# Editing a minibinder against the flagellar protein FlgN

The target was the flagellar protein FlgN from Clostridia.

Target sequence: MDTVSIKKLIDILNKESTIYEGILKLSKEKTDVIVKGKVTELEGITRAEQTMILQLGKLEEEREALVGQLAGQLGVKPEDITVSELEKILPKEQSKELNDCSKKMTGLINGLRDTNGMNAKLIKNSLDYIDFSVNILSNAGSSGDIYGKSGQSNDAKKRNFFDMKL

Starting binder: MSAAERIYRRLNPEQRRSLFRFFFGFFSEEADREFLKALEEAVKEYTDDPELQRELISKFKIRRILQKALISGDFIFFIRVGRE

Co-folded model of the target and the binder:
Amino acid sequence: MDTVSIKKLIDILNKESTIYEGILKLSKEKTDVIVKGKVTELEGITRAEQTMILQLGKLEEEREALVGQLAGQLGVKPEDITVSELEKILPKEQSKELNDCSKKMTGLINGLRDTNGMNAKLIKNSLDYIDFSVNILSNAGSSGDIYGKSGQSNDAKKRNFFDMKL
Amino acid sequence: MSAAERIYRRLNPEQRRSLFRFFFGFFSEEADREFLKALEEAVKEYTDDPELQRELISKFKIRRILQKALISGDFIFFIRVGRE
């Protein structure tokens, strides 16, 4: 097994860890801006996430190509390449470096899953509130129309506005 | 592991690139312009009241911001399924 290929794998994992650190920081900031209703700041966080997602996707593609190359060198299927299996066959120093990298990555991903799960619940609650507010506005507009302007029914206007929802 | 994670793991590299193109297309400036245009037209068909128009447009813009934030957060985990 080529030591240059293992060094490249560790480099890719370290780069991904740096991106996940940034995403985790953004995810924690997202919680605060959702709770406080800071929608412009939320837009900014979402754009920063998109940039990092693109970078991560490119790194994932590079890692997958390298794993395929390693699988060929080892005479195994790419899906059989895992950190645990590589640790068993690597020199002690590379095995420790790979293990440390993998543990850091796992911790970052678990923290991100937790904060993102909470953010998703908060966003869904905010969406429910917005939908409720739209219904109130639609009823108020229909009531005003009834008082002296249009013969259209309130139900027809209300249904059309709901059908507009994207 | 969710069903979405299982599906993503089975995608080949070109299929994953197509998923990324679809994802980023939703967040494009073109998609935002088309959304705003459709929203303004629909609100004008719904009411002549300029204050109600402004309020509805504002609420739906916030709604889209929230939807994009939700989808962005979910997509981060779709691209994770190929990792150990």

All structures and outcomes described here were computed, and none rests on a binding measurement.

## 1. Candidate F77Y

F77Y left predicted binding about level with the parent, the starting binder. In the binder's fourth helix, F77 had rested against target L112, R113 and N116. Tyrosine, the same ring with a hydroxyl added, kept only R113. The reduced packing carried no clear cost, and the edit was not kept.

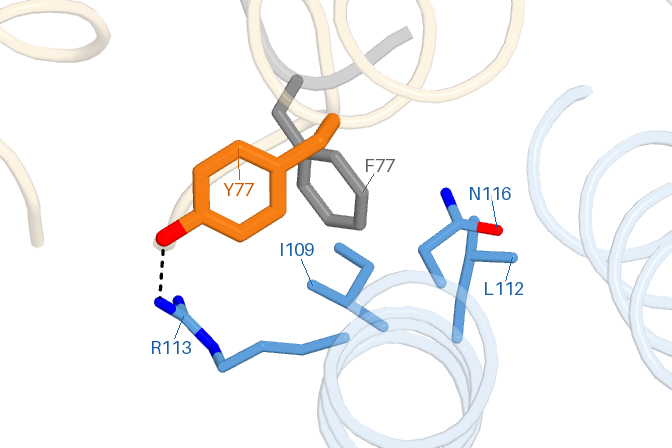
F77Y with target L112, R113 and N116; in the close-ups, the old side chain is gray, the new one orange and target residues blue. Throughout, dashed lines are the polar contacts of just the one model drawn; the text follows the consensus of the predictions, so the two can differ.

## 2. Candidate L70R

L70R brought no predicted gain or loss. The leucine, also in helix 4, had touched target A120, I123 and K124, whereas arginine reached only I123. Its aliphatic stem may have partly stood in for leucine. The parent was retained.

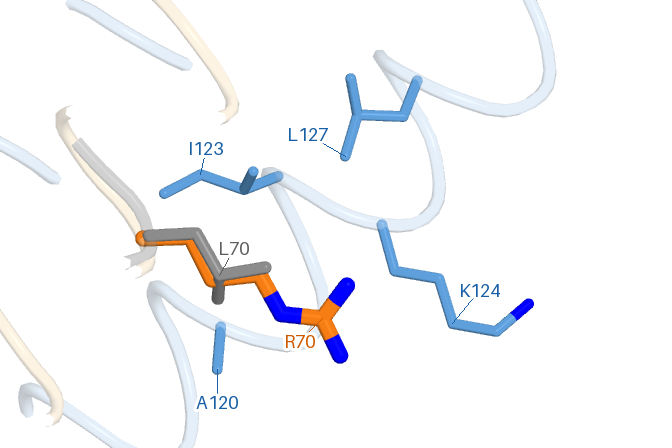
L70R beside target A120, I123, K124 and L127.

## 3. Candidate F77L/R80Y

F77L/R80Y produced a predicted gain and became the parent. Leucine preserved the contacts with target L112, R113 and N116. In the binder's C-terminal loop, R80 had lain against target Y20 and I109; tyrosine held both and added M105. A hydrogen bond to target N116 also passed from the backbone of binder G73 to binder D74.

An aromatic ring plausibly suited the largely nonpolar patch better than a charged side chain, but neither edit was tested alone.

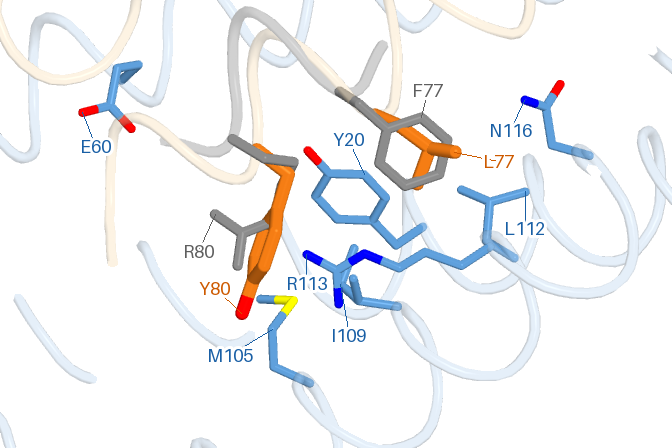
F77L/R80Y among target Y20, M105, I109, L112, R113 and N116.

## 4. Candidate F24L

With F24L, predicted binding was essentially unchanged. The phenylalanine in binder helix 2 had spanned target Q50, I53 and L54, and the smaller leucine met only L54. The full ring appeared dispensable, but the parent stayed.

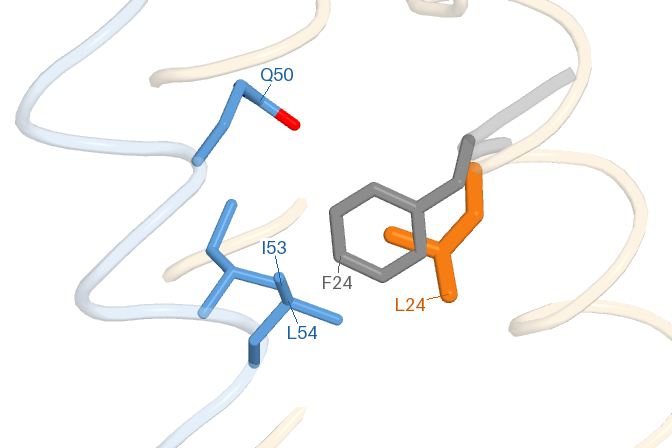
F24L facing target Q50, I53 and L54.

## 5. Candidate G73Y/I79N

G73Y/I79N was expected to be a weaker binder and was discarded. Both positions lay in helix 4. Glycine had only grazed the target, while tyrosine pressed against target N116 and A120. Asparagine kept isoleucine's contact with target L56 and added a hydrogen bond to the backbone of target I53.

Elsewhere, contacts both formed and broke. The losses included the backbone hydrogen bond from binder A69 to target K30 and the salt bridge from binder R16 to target E64. The bulky ring may have shifted the helix, or the polar amide may have suited its hydrophobic neighbors poorly.

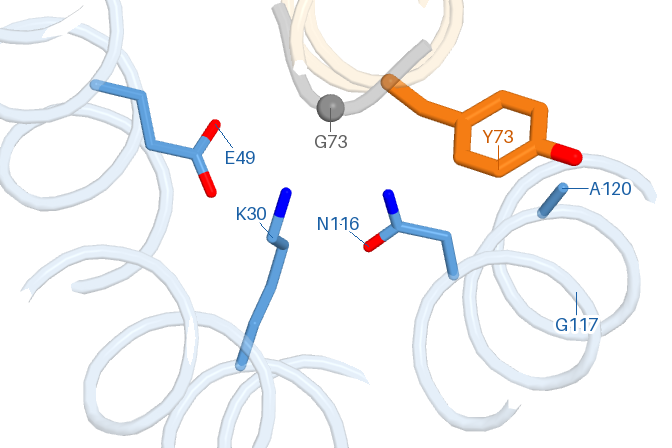
G73Y near target K30, E49, N116 and A120.

## 6. Candidate K44T

K44T was neutral in the prediction and was not carried forward. Neither side chain at this position in binder helix 3 made a lasting target contact. Binder R16 gained a salt bridge to target E60, with no evident benefit.

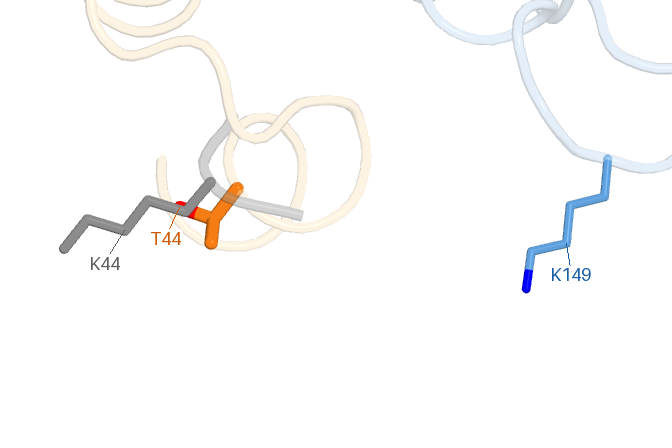
K44T with target K149.

## 7. Candidate L66V

L66V gave a predicted loss and was rejected. From helix 4, leucine had contacted target I123, S126 and L127; valine no longer reached S126. Neighboring binder residues gained packing on target V39 but lost hold of target L42, L127 and I130. The shorter, beta-branched side chain probably filled this site less well and unsettled the packing around it.

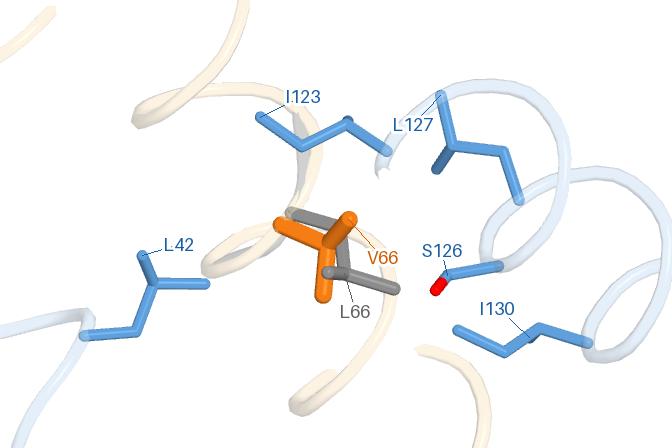
L66V among target L42, I123, S126, L127 and I130.

## 8. Candidate L77E/R83W

For L77E/R83W, predicted binding stayed close to that of the parent, which was kept. Glutamate gave up leucine's packing on target L112, R113 and N116, only brushing the last. In the terminal loop, binder R83 had formed a salt bridge with target E16 while lying against the like-charged target R63. Tryptophan exchanged these charge interactions for packing on target L13, R63, M105 and I109. A benefit at one position may have offset a cost at the other, though the pair could not establish this.

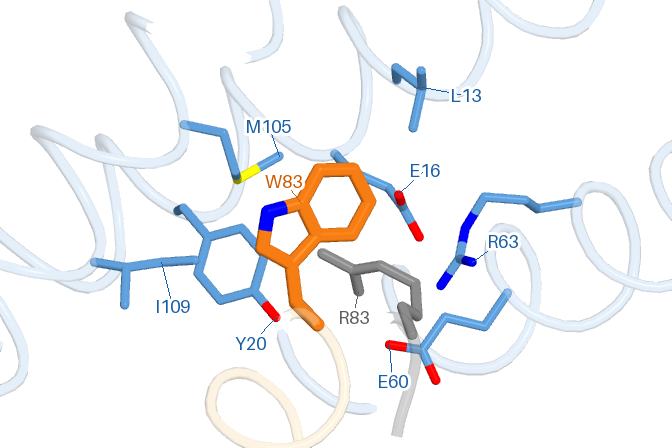
R83W with target L13, E16, R63, M105 and I109.

## 9. Candidate Q67L

Q67L made no appreciable predicted difference. Glutamine and leucine both leaned on target L127 from helix 4, so the more hydrophobic side chain found no new partner. The edit was dropped.

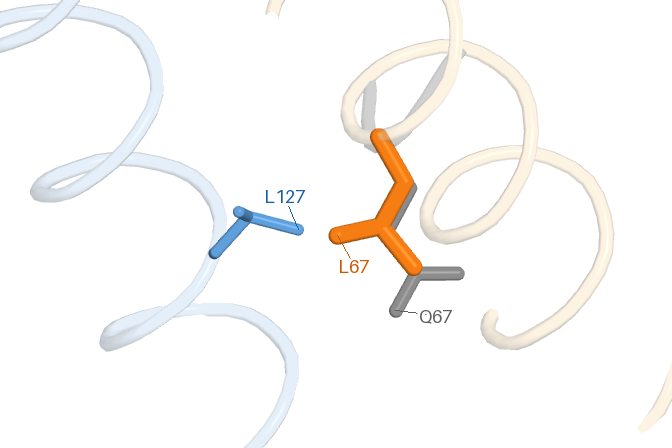
Q67L next to target L127.

## 10. Candidate L56I

L56I was expected to bind about as well as the parent and did not replace it. In binder helix 4, leucine had touched target L137 and F161. Its isomer retained only F161, a change the interface seemed to tolerate.

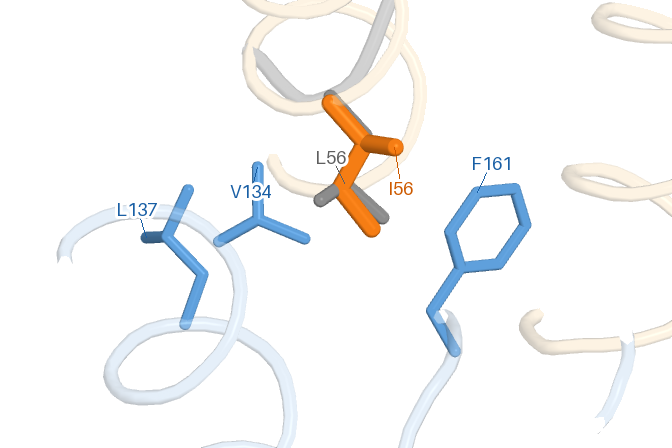
L56I with target V134, L137 and F161.

## 11. Candidate L39I

Predicted binding held steady with L39I. Either side chain in binder helix 3 contacted L166, the target's last residue. Other binder contacts with target F161 and M164 lapsed without clear penalty, suggesting that this tail was a forgiving partner. The parent remained.

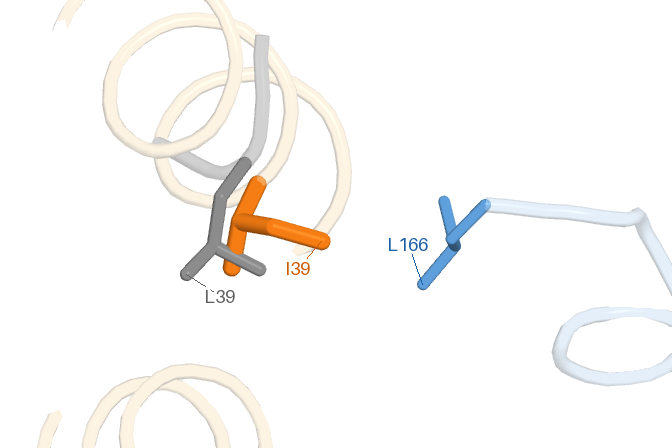
L39I beside target L166.

## 12. Candidate F20I/L52N

F20I/L52N led to a predicted loss and was set aside. Binder F20, in helix 2, had covered target I53 and G57, but isoleucine scarcely reached G57. In helix 4, asparagine likewise reduced leucine's packing on target L137 to a glancing touch. A glycine leaves a flat spot on a helix that a ring can cover well, so losing F20 was a plausible cause, although either edit could have contributed.

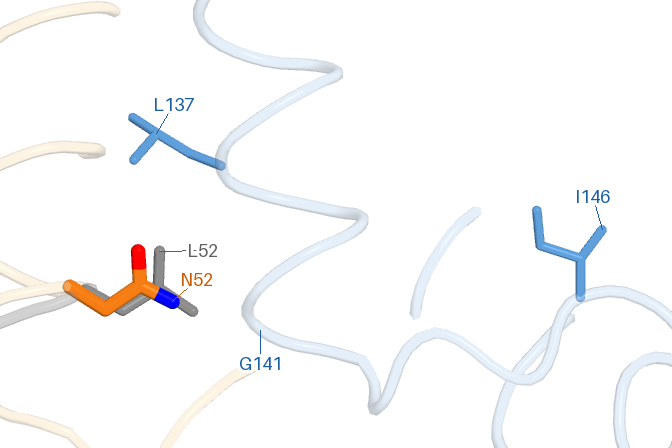
L52N near target L137, G141 and I146.

## 13. Candidate F27Q/L52E

F27Q/L52E came out even with the parent in predicted binding and was not adopted. In helix 2, glutamine kept phenylalanine's contact with target Q50 but lost T46. Glutamate at binder position 52 still lay against target L137, and binder K59 gained a hydrogen bond to target S133. Position 52 could therefore accept a polar residue in this combination, perhaps because glutamate, being longer than asparagine, still offered enough carbon for packing.

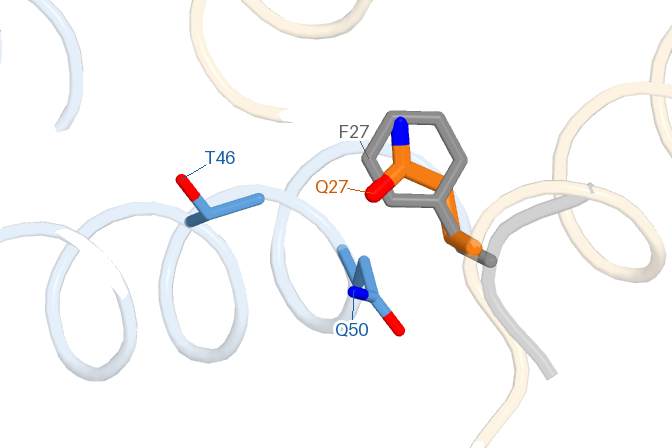
F27Q facing target T46 and Q50.

## 14. Candidate E45M/D48N

No clear predicted change followed E45M/D48N. These positions, in binder helix 3 and the following loop, had no persistent target contacts before or after their charges were removed. A hydrogen bond appeared between binder S72 and target Q50, but the parent stood.

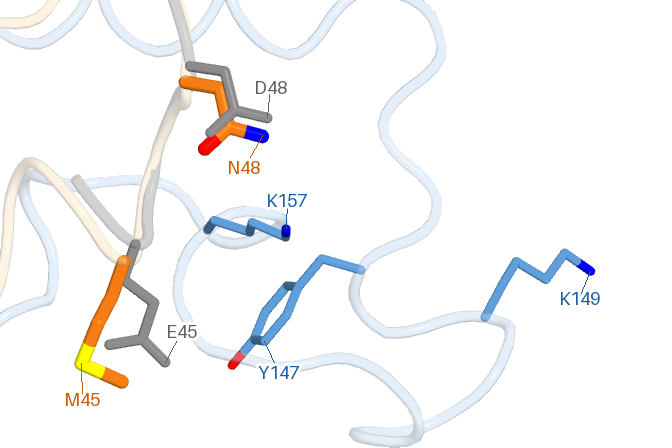
E45M/D48N with target Y147, K149 and K157.

## 15. Candidate A69I/L77Q

A69I/L77Q caused a large predicted loss and was discarded. In helix 4, alanine had sat against target L42 while its backbone hydrogen-bonded to target K30. Isoleucine touched K30, L42 and I123, but the hydrogen bond was gone. Glutamine shed leucine's packing and barely met target R113, and binder D74 lost its bond to target N116.

The earlier candidate containing L77E had lost similar contacts without a net penalty, which cast suspicion on crowding by isoleucine. That remained an inference, since R83W might have masked the cost of a polar residue at 77.

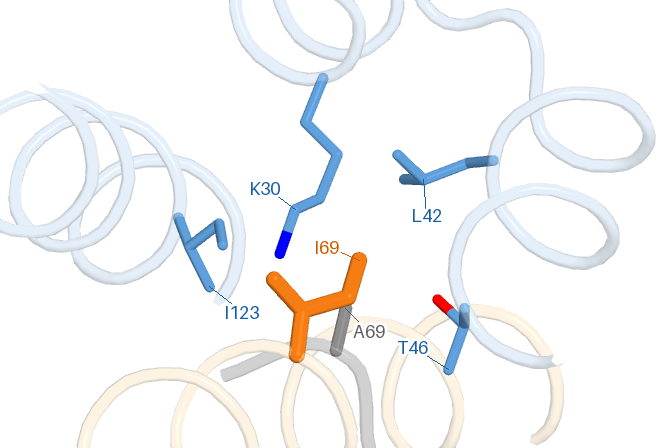
A69I among target K30, L42, T46 and I123.

## 16. Candidate F60L/D74I

The prediction for F60L/D74I was a weaker binder, so the parent was kept. Both edits fell in helix 4. Leucine retained phenylalanine's contact with target V134 but lost F161, as did binder Y46. Isoleucine could not reproduce aspartate's hydrogen bond to target N116 and found no stable partner, although the backbone of binder G73 took up a bond to N116. Reduced aromatic packing or an unpartnered hydrophobic side chain could each have been responsible.

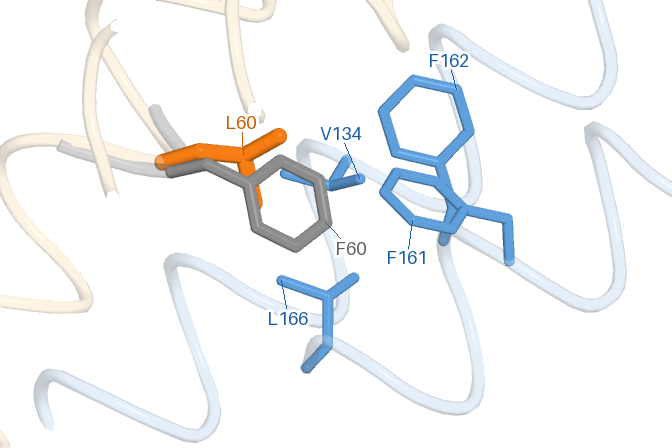
F60L with target V134, F161, F162 and L166.

## 17. Candidate R83L

R83L yielded a predicted gain and became the parent. The loop arginine's salt bridge to target E16 disappeared, but so did its close approach to the positive target R63. Leucine settled against target L9, L13 and V83 and formed a backbone-to-backbone hydrogen bond with that valine. The backbone of binder V81 also bonded to target R63.

Relief of charge repulsion and new hydrophobic packing probably outweighed the lost salt bridge. Tryptophan had also removed the charge without a net gain, but it had packed differently and was accompanied by L77E.

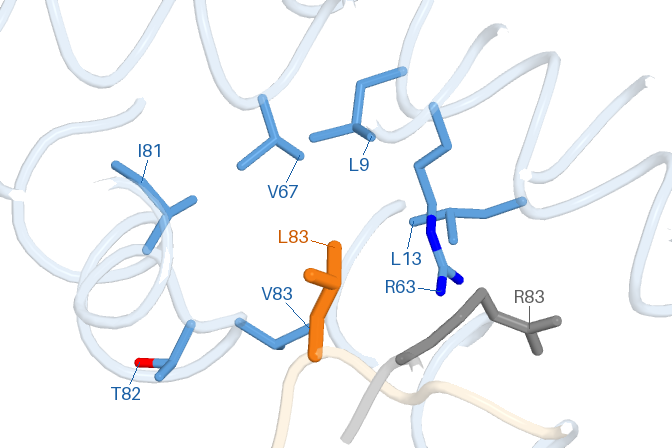
R83L with target L9, L13, R63 and V83, the old binder overlaid on the new pose.

## 18. Candidate D74E

D74E had no notable predicted effect and was not kept. The longer glutamate lost aspartate's hydrogen bond to target N116 and only skimmed target A120. The backbone of binder G73 again bonded to N116, possibly compensating.

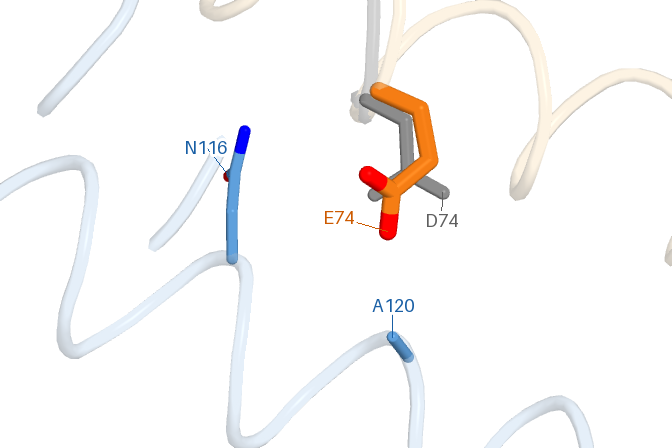
D74E beside target N116 and A120.

## The best design and what FlgN asks of a binder

The best design carried F77L/R80Y/R83L. Its interface was modelled with confidence, and it was expected to be a stronger binder than the starting sequence.

Final binder: MSAAERIYRRLNPEQRRSLFRFFFGFFSEEADREFLKALEEAVKEYTDDPELQRELISKFKIRRILQKALISGDFILFIYVGLE

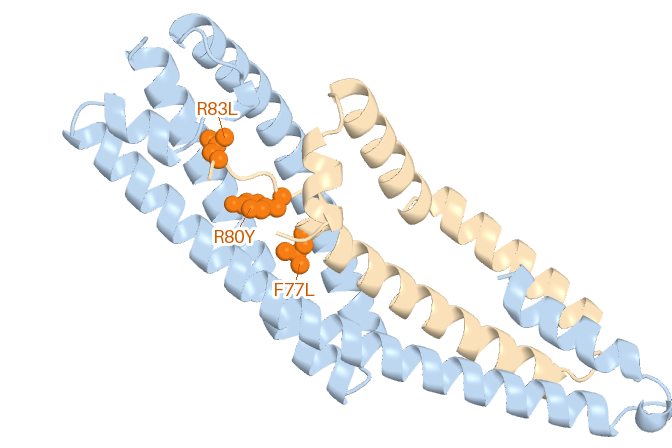
The final complex, with the target pale blue, the binder pale orange and side chains that differ from the start as orange spheres.

The predictions favored a long, largely hydrophobic interface carried by binder helix 4, with support from helix 2 and the terminal loop. The clearest preferences, each shown by a lone edit, were leucine over valine at binder position 66, against target I123, S126 and L127, and leucine over arginine at 83, against target L9, L13 and V83.

Paired edits gave less certain support for keeping binder L77 near target L112, Y80 on target Y20, M105 and I109, F20 over target I53 and G57, and F60 on target V134. They also favored small residues at binder positions 69 and 73, a nonpolar one at 79 and a polar one at 74. Salt bridges from binder R16, R17 and R63 to target E64, E61 and D131, respectively, were present in the final model but were never edited. Binder positions 24, 27, 39, 44, 45, 48, 56, 67 and 70 tolerated the substitutions tried.

The changes to avoid, on these predictions, were shortening binder L66, placing a positive charge at 83 beside target R63 and, more tentatively, adding bulk where helix 4 approached target K30 and N116.